The target is histidine ammonia-lyase from Enterobacteriaceae: MKSLTLIPGQLSLSQLRDIYSHPVNITLDSGAFAAIDESVACVNAILAEGRTAYGINTGFGLLAQTRISTEDLENLQRSLVLSHAAGVGEPLDDDLARLIMVLKINSLSRGFSGIRLSVIQALIGLVNAGVTPWIPAKGSVGASGDLAPLAHMSLTLLGEGKARVRGGDWLPATEALRQVGLEPITLAAKEGLALLNGTQASTAFAPARSVRSRGSVRLRGRLRGVNHRSGAGLTSSV

The starting design is an 82-residue minibinder: GDDDDDDDDDQEEFRREFAAMLRLMEEFIEAARNGDPPPTGMSLDDFIDRMETMIVRAARLGLPLQAEALRENLRMMRRLFR

Predicted complex (target, then binder):
Amino acid sequence: MKSLTLIPGQLSLSQLRDIYSHPVNITLDSGAFAAIDESVACVNAILAEGRTAYGINTGFGLLAQTRISTEDLENLQRSLVLSHAAGVGEPLDDDLARLIMVLKINSLSRGFSGIRLSVIQALIGLVNAGVTPWIPAKGSVGASGDLAPLAHMSLTLLGEGKARVRGGDWLPATEALRQVGLEPITLAAKEGLALLNGTQASTAFAPARSVRSRGSVRLRGRLRGVNHRSGAGLTSSV
Amino acid sequence: GDDDDDDDDDQEEFRREFAAMLRLMEEFIEAARNGDPPPTGMSLDDFIDRMETMIVRAARLGLPLQAEALRENLRMMRRLFR
Repeated sequence: MKSLTLIPGQLSLSQLRDIYSHPVNITLDSGAFAAIDESVACVNAILAEGRTAYGINTGFGLLAQTRISTEDLENLQRSLVLSHAAGVGEPLDDDLARLIMVLKINSLSRGFSGIRLSVIQALIGLVNAGVTPWIPAKGSVGASGDLAPLAHMSLTLLGEGKARVRGGDWLPATEALRQVGLEPITLAAKEGLALLNGTQASTAFAPARSVRSRGSVRLRGRLRGVNHRSGAGLTSSV
Repeated sequence: GDDDDDDDDDQEEFRREFAAMLRLMEEFIEAARNGDPPPTGMSLDDFIDRMETMIVRAARLGLPLQAEALRENLRMMRRLFR
């Protein structure tokens, strides 16, 4: 198994080929941690600012922070993921699902999303343990493009849906996680949105086609075009 | 493409409506957190009726995860605003 130190936004075509061609072990460069943590602090400051208006009578009565729990905010993010996980059909190959996950890790690690490092590390944990989320090859409806694939990828993090370990049988995600010593995570405020935004599934399809065709030149052109259109945080380094 | 094109359209419509419902729910939650008035133009009863209708639609469309998510959201809304 090859090891890769991921520096956010700096995946090369050679690294993309390696990620698609065989299992990899990802380590996130520690230089990325400060930007990730700062983005989380920014989201928390915004949430705390809203809470300073707490206690004002607004027609909801005397409301507010004591009635809106941390668990409520977590459940909203879980519901957002579940709302978009409506695809059906045959799952993507393990190699393509791995590429999608690493592209998402690369995007989130740039520190613009407000997602915690622990969630990024959980996704890295799936890659390193050889856990493949069940991602339907065709969404039942083409409404949102990549939202459905990224939602299905995210189900595995939550212990929902299906996954498999190193090419084994498809299992409930909780069982796949248990087999590799991983636990489901709970998403904090805004983290479901962070996981669902982006074009990583569409971006992964282009590199996969190039590796299968043994042609690399067209891959660069297609990746740049897709990344420029999405604007979802994967912006420049492809 | 198969003979289920009408079902695909129904699921796409459901997903759009589900996303819009969650956005409105977030507006209710955000207003409460900020001490702002509730969103205008919709009663809590109307919102609850729409959620209950969508739970039934999710079940009929074979979307049990979405039905469960809607039930959890409905319980939260009833607790927060009752």

The site is mostly helical. It offers greasy side chains such as target F60, I68, L76 and L82, mixed with polar ones such as D72, S79 and S83, and the binder meets it mainly through its first and third helices. Everything said here about structures and binding comes from computation, not measurement. Each trial is compared with the incumbent, the best design so far.

Binder L80, in helix 3, rests against target I68. What does L80K do?

Prediction: The modelled interaction gets weaker, and no reliable pose emerges. The likely cost is putting a charge against a hydrophobic side chain.

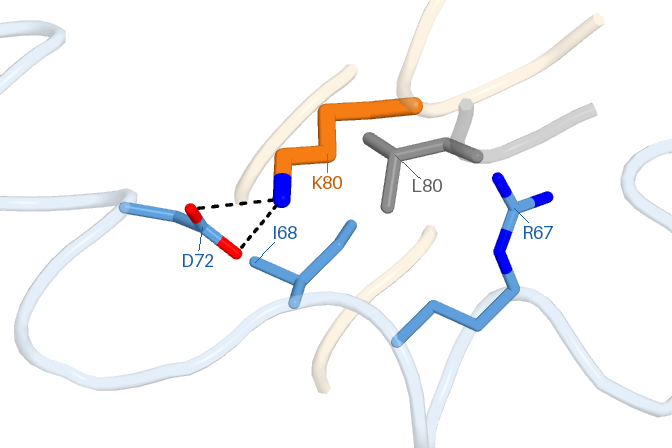
L80K near target R67, I68 and D72, with the old side chain gray, the new one orange and target residues blue. Each close-up shows one of several predicted models, with close polar atoms joined by dashes; the text counts only contacts that most of the models share.

What about D36T/L80V, which pairs another swap at that I68 contact with one at binder D36, a loop residue grazing target T58 and F60?

Prediction: This is expected to help, and it becomes the incumbent. Binder V80 packs against target A64, R67 and I68, and its backbone hydrogen-bonds to R67, while T36 stays marginal. The shorter valine may let helix 3 settle closer, though this trial cannot separate the swaps.

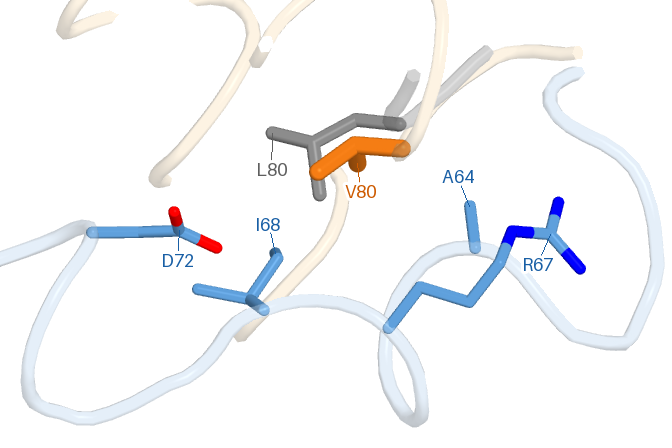
L80V beside target A64, R67, I68 and D72.

Binder A69, in helix 3, only brushes target S79 and L82. How does A69I fare?

Prediction: The modelled interaction gets much stronger, and the swap is carried forward. Isoleucine packs on target L82, probably filling space that alanine left empty. Helix 1 adjusts too: binder R23 hydrogen-bonds to target H84 and binder E26 meets target L76 and L80, although some packing on target F60 is lost.

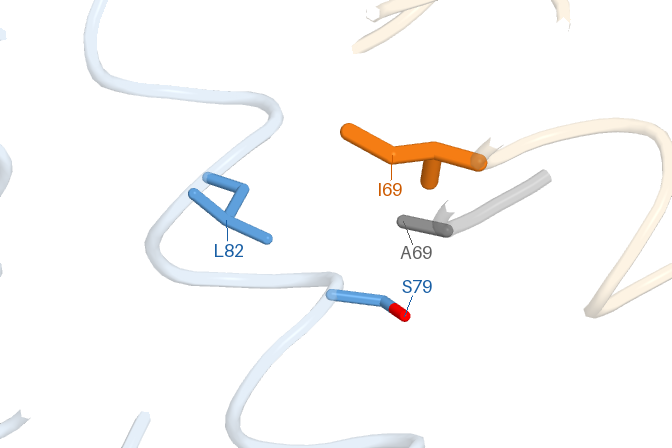
A69I with target S79 and L82.

In helix 1, binder A19 sits against target H84, while loop residue P38 lies on target Y54 and F60. What follows from A19V/P38V?

Prediction: The pair is expected to hurt badly. Binder V19 adds target S83, but V38 keeps only F60. Crowding at 19 or the loss of proline's rigidity could be responsible.

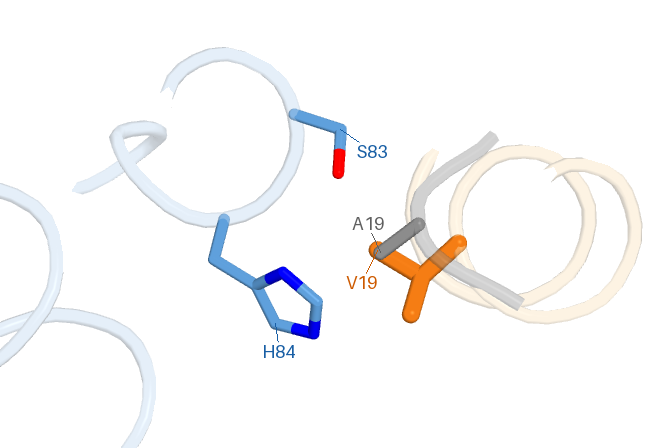
A19V next to target S83 and H84.

Binder R79, in helix 3, forms a salt bridge with target D72 and a hydrogen bond to the backbone of target R67. Where does R79Y lead?

Prediction: To a much weaker modelled interaction, with no dependable pose. Tyrosine has no positive charge to pair with D72, which is the probable explanation.

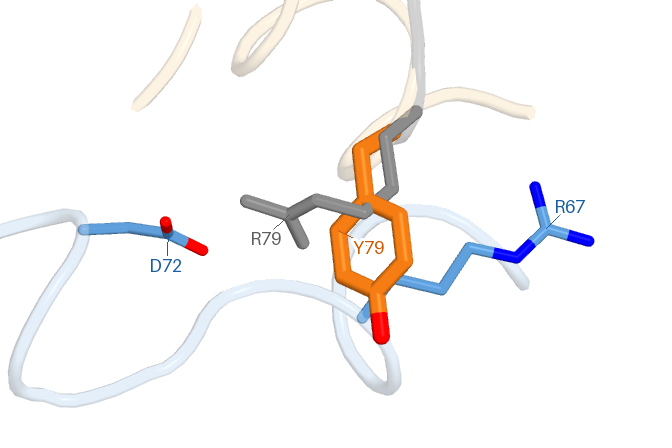
R79Y laid onto the earlier design's pose, by target R67 and D72.

Binder R33, in helix 1, packs on target I68 and L73 and makes a backbone hydrogen bond with Q65. Binder N73, in helix 3, hydrogen-bonds to target S79. What happens with R33K/N73Y?

Prediction: The modelled interaction gets far weaker, and the binder cannot be placed with confidence. A bulky ring may not fit where asparagine met serine, but the lysine could share the blame.

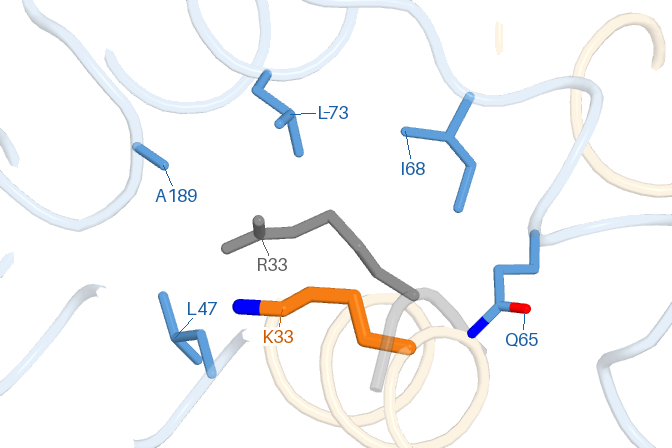
R33K laid onto the earlier design's pose, among target L47, Q65, I68 and L73.

Suppose the partner swap is instead at binder A19, against target H84. What does A19Y/R33K give?

Prediction: It is expected to hurt greatly. Binder Y19 extends to target L80 and L147, while K33 loses target I68 and lies near the like-charged R51. Binder L22 leaves target S83, and binder R23 loses its hydrogen bond to H84, so the ring may be displacing its neighbours.

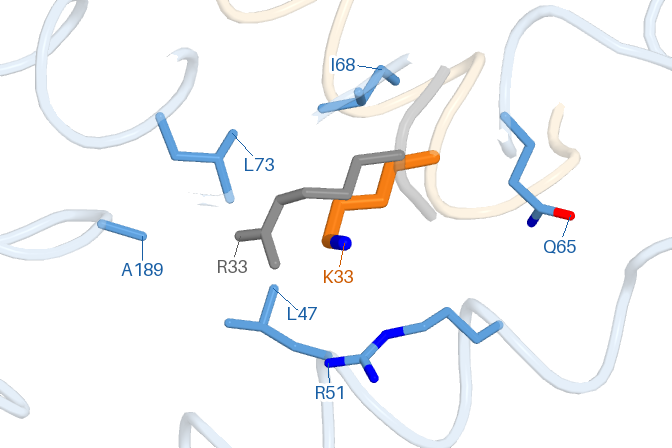
R33K with target R51, Q65, I68 and L73.

Binder N34, in helix 1, packs on target L47 and shares a backbone hydrogen bond with target R51. How about A19W/N34A, which also changes the H84 contact?

Prediction: The modelled interaction weakens sharply. Binder W19 reaches target L147, L193 and L196, but A34 hardly touches anything, and the same L22 and R23 contacts disappear. The added hydrophobic contact apparently cannot repay those losses.

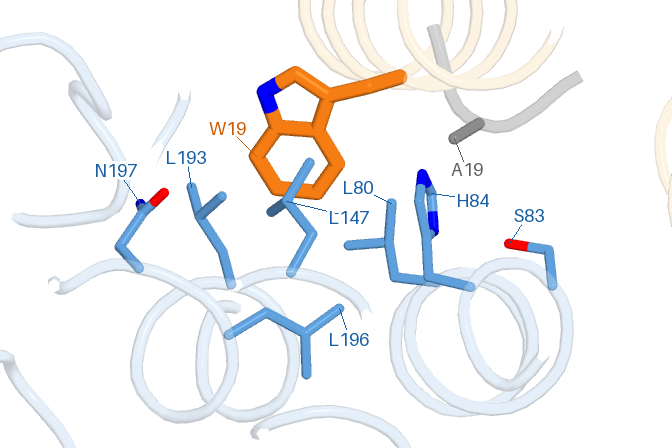
A19W among target H84, L147, L193 and L196.

Along helix 1, binder F18 lies on target S83, and binder I29 on target I68 and L76. What comes of F18L/I29L?

Prediction: A far weaker modelled interaction, in a shifted pose. Binder L18 still meets S83, but L29 keeps only I68. Both positions remain hydrophobic, which suggests that shape matters here.

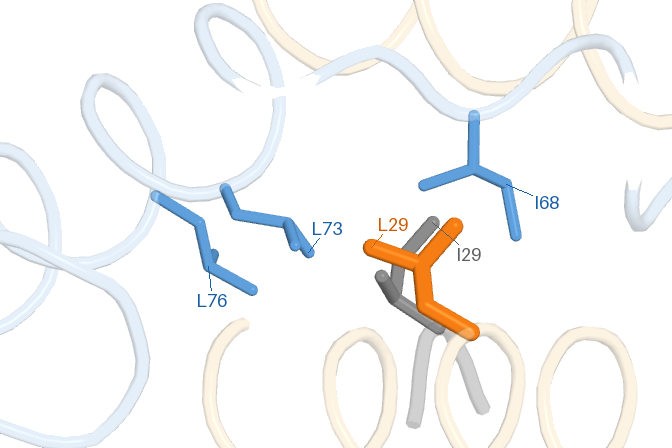
I29L near target I68, L73 and L76.

Binder R15, in helix 1, packs on target A86, and binder L65, in helix 3, has no steady target contact in the incumbent. What does R15M/L65K do?

Prediction: The modelled interaction gets stronger, and both swaps join the incumbent. Binder M15 keeps A86, K65 makes no lasting contact, and binder E26 gains target L193. Methionine may suit a nonpolar neighbour and lysine an exposed position, but the contacts do not establish the cause.

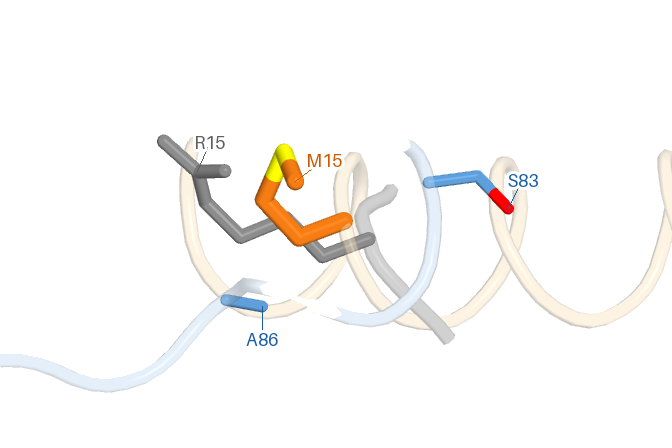
R15M beside target S83 and A86.

Binder F18 still rests on target S83. What is the effect of F18L alone?

Prediction: It is expected to hurt a great deal. Leucine keeps S83, yet binder L22, R23 and E26 lose their packing on target S83, H84 and L80, respectively. The aromatic ring may help seat the whole helix.

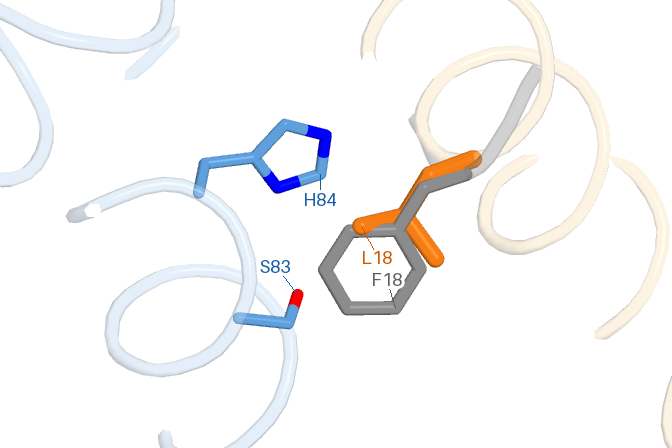
F18L by target S83 and H84, with the old binder laid onto the new pose.

Binder I69 packs on target L82, and binder V80 engages target A64, R67 and I68. How does I69L/V80M compare?

Prediction: The modelled interaction is much weaker. Binder L69 keeps L82 and adds target S79, whereas M80 retains only I68 and loses the backbone hydrogen bond. This fits a preference for a compact residue at 80, though either swap may contribute.

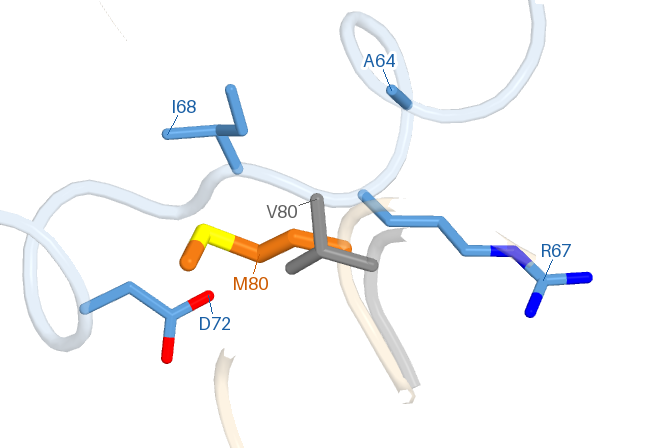
V80M with target A64, R67, I68 and D72.

Back at binder A19, against target H84, what does A19L do by itself?

Prediction: The swap is expected to hurt severely. Leucine reaches target L147, but binder L22 comes off target S79 and S83, and binder R23 loses its hydrogen bond to H84. With no second swap involved, this is the clearest sign that position 19 needs to be small.

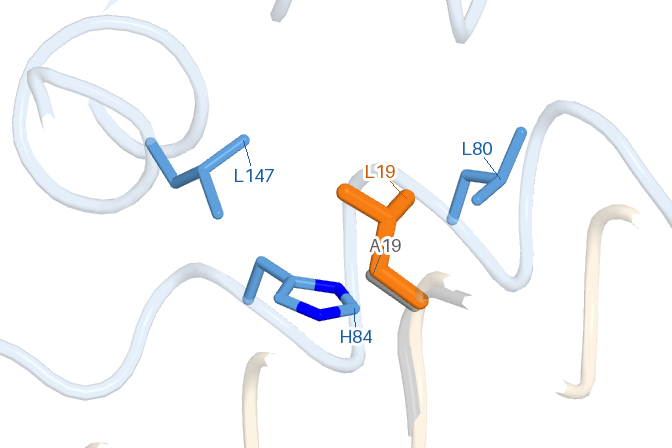
A19L near target L80, H84 and L147, with the old binder laid onto the new pose.

In the present incumbent, binder A19 still meets target H84, and binder R33 touches target L47, Q65, I68 and L73, close to R51. How does A19Y/R33K fare in this background?

Prediction: Again the modelled interaction gets far weaker, this time with a shift in pose. Binder Y19 gathers target L80, L147, L193 and L196, while K33 loses target L47. Binder M15 and L22 give up earlier contacts, consistent with the tyrosine pushing helix 1 out of place.

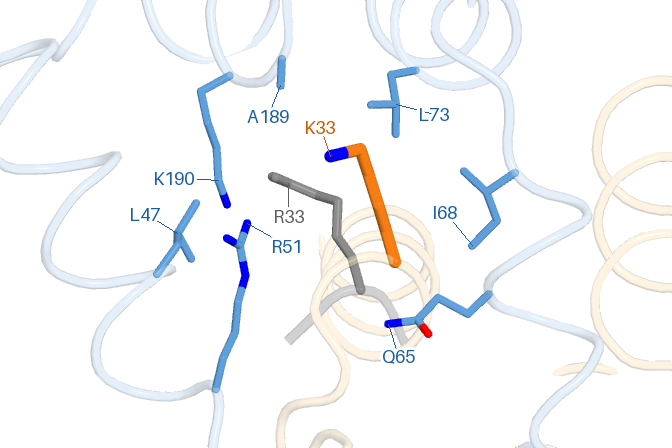
R33K among target L47, R51, Q65, I68 and L73.

Binder E26, in helix 1, packs on target L76, L80 and L193 and forms a salt bridge with target K190. What does E26T change?

Prediction: The modelled interaction stays about the same, and the incumbent stands. Threonine only skims L76 and L80, and the salt bridge is gone. Perhaps glutamate's contacts roughly offset the cost of holding a charge among leucines.

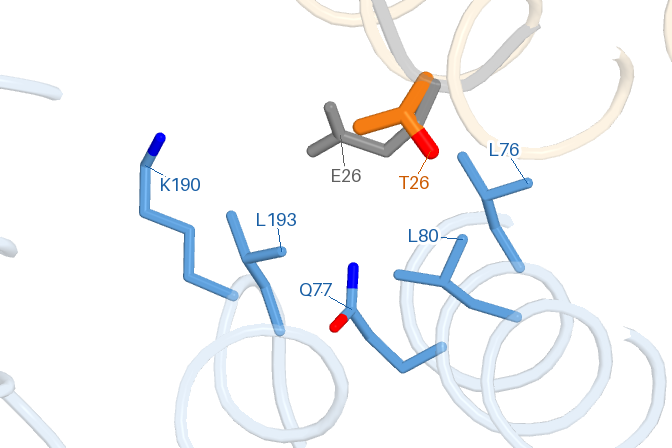
E26T near target L76, L80, K190 and L193.

Binder I29 lies on target I68 and L76, while binder N34 now only grazes target L47, G50 and Q65. What happens with I29L/N34A?

Prediction: The pair is expected to hurt considerably. Binder L29 again loses L76, A34 merely brushes G50, and binder E26 parts from target K190 and L193. Isoleucine's shape may be needed to span the two hydrophobic residues, but neither swap is tested alone.

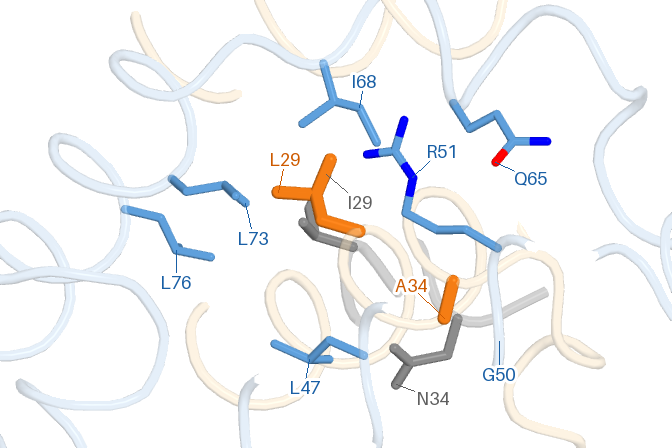
I29L/N34A with target L47, G50, Q65, I68 and L76.

The best design overall carries R15M/D36T/L65K/A69I/L80V. Its modelled interaction is much stronger than that of the start, and its interface is confidently predicted: GDDDDDDDDDQEEFMREFAAMLRLMEEFIEAARNGTPPPTGMSLDDFIDRMETMIVRAARLGLPKQAEILRENLRMMRRVFR

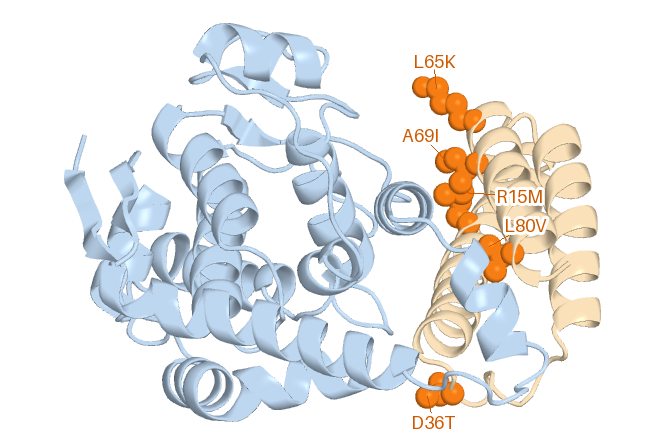
The whole final complex, with the target pale blue, the binder pale orange and side chains that differ from the start as orange spheres.

What does this target want from a binder? On helix 3, the predictions favor branched hydrophobic side chains: isoleucine at binder 69 against target L82, and a compact valine at 80 against target A64, R67 and I68. They also favor arginine at 79, paired with target D72, and less certainly asparagine at 73, bonded to target S79. Binder F81 supplies packing on target F60, though no trial tests it.

On helix 1, they favor phenylalanine at 18 and alanine at 19, with binder L22 and R23 seated on target S83 and H84. Keeping I29, R33 and N34 and adopting M15 rests only on paired swaps, while position 26 tolerates threonine. The changes they discourage are lysine at 80, loss of the arginine at 79, leucine at 18 and added bulk at 19, even when that bulk reaches more of the target.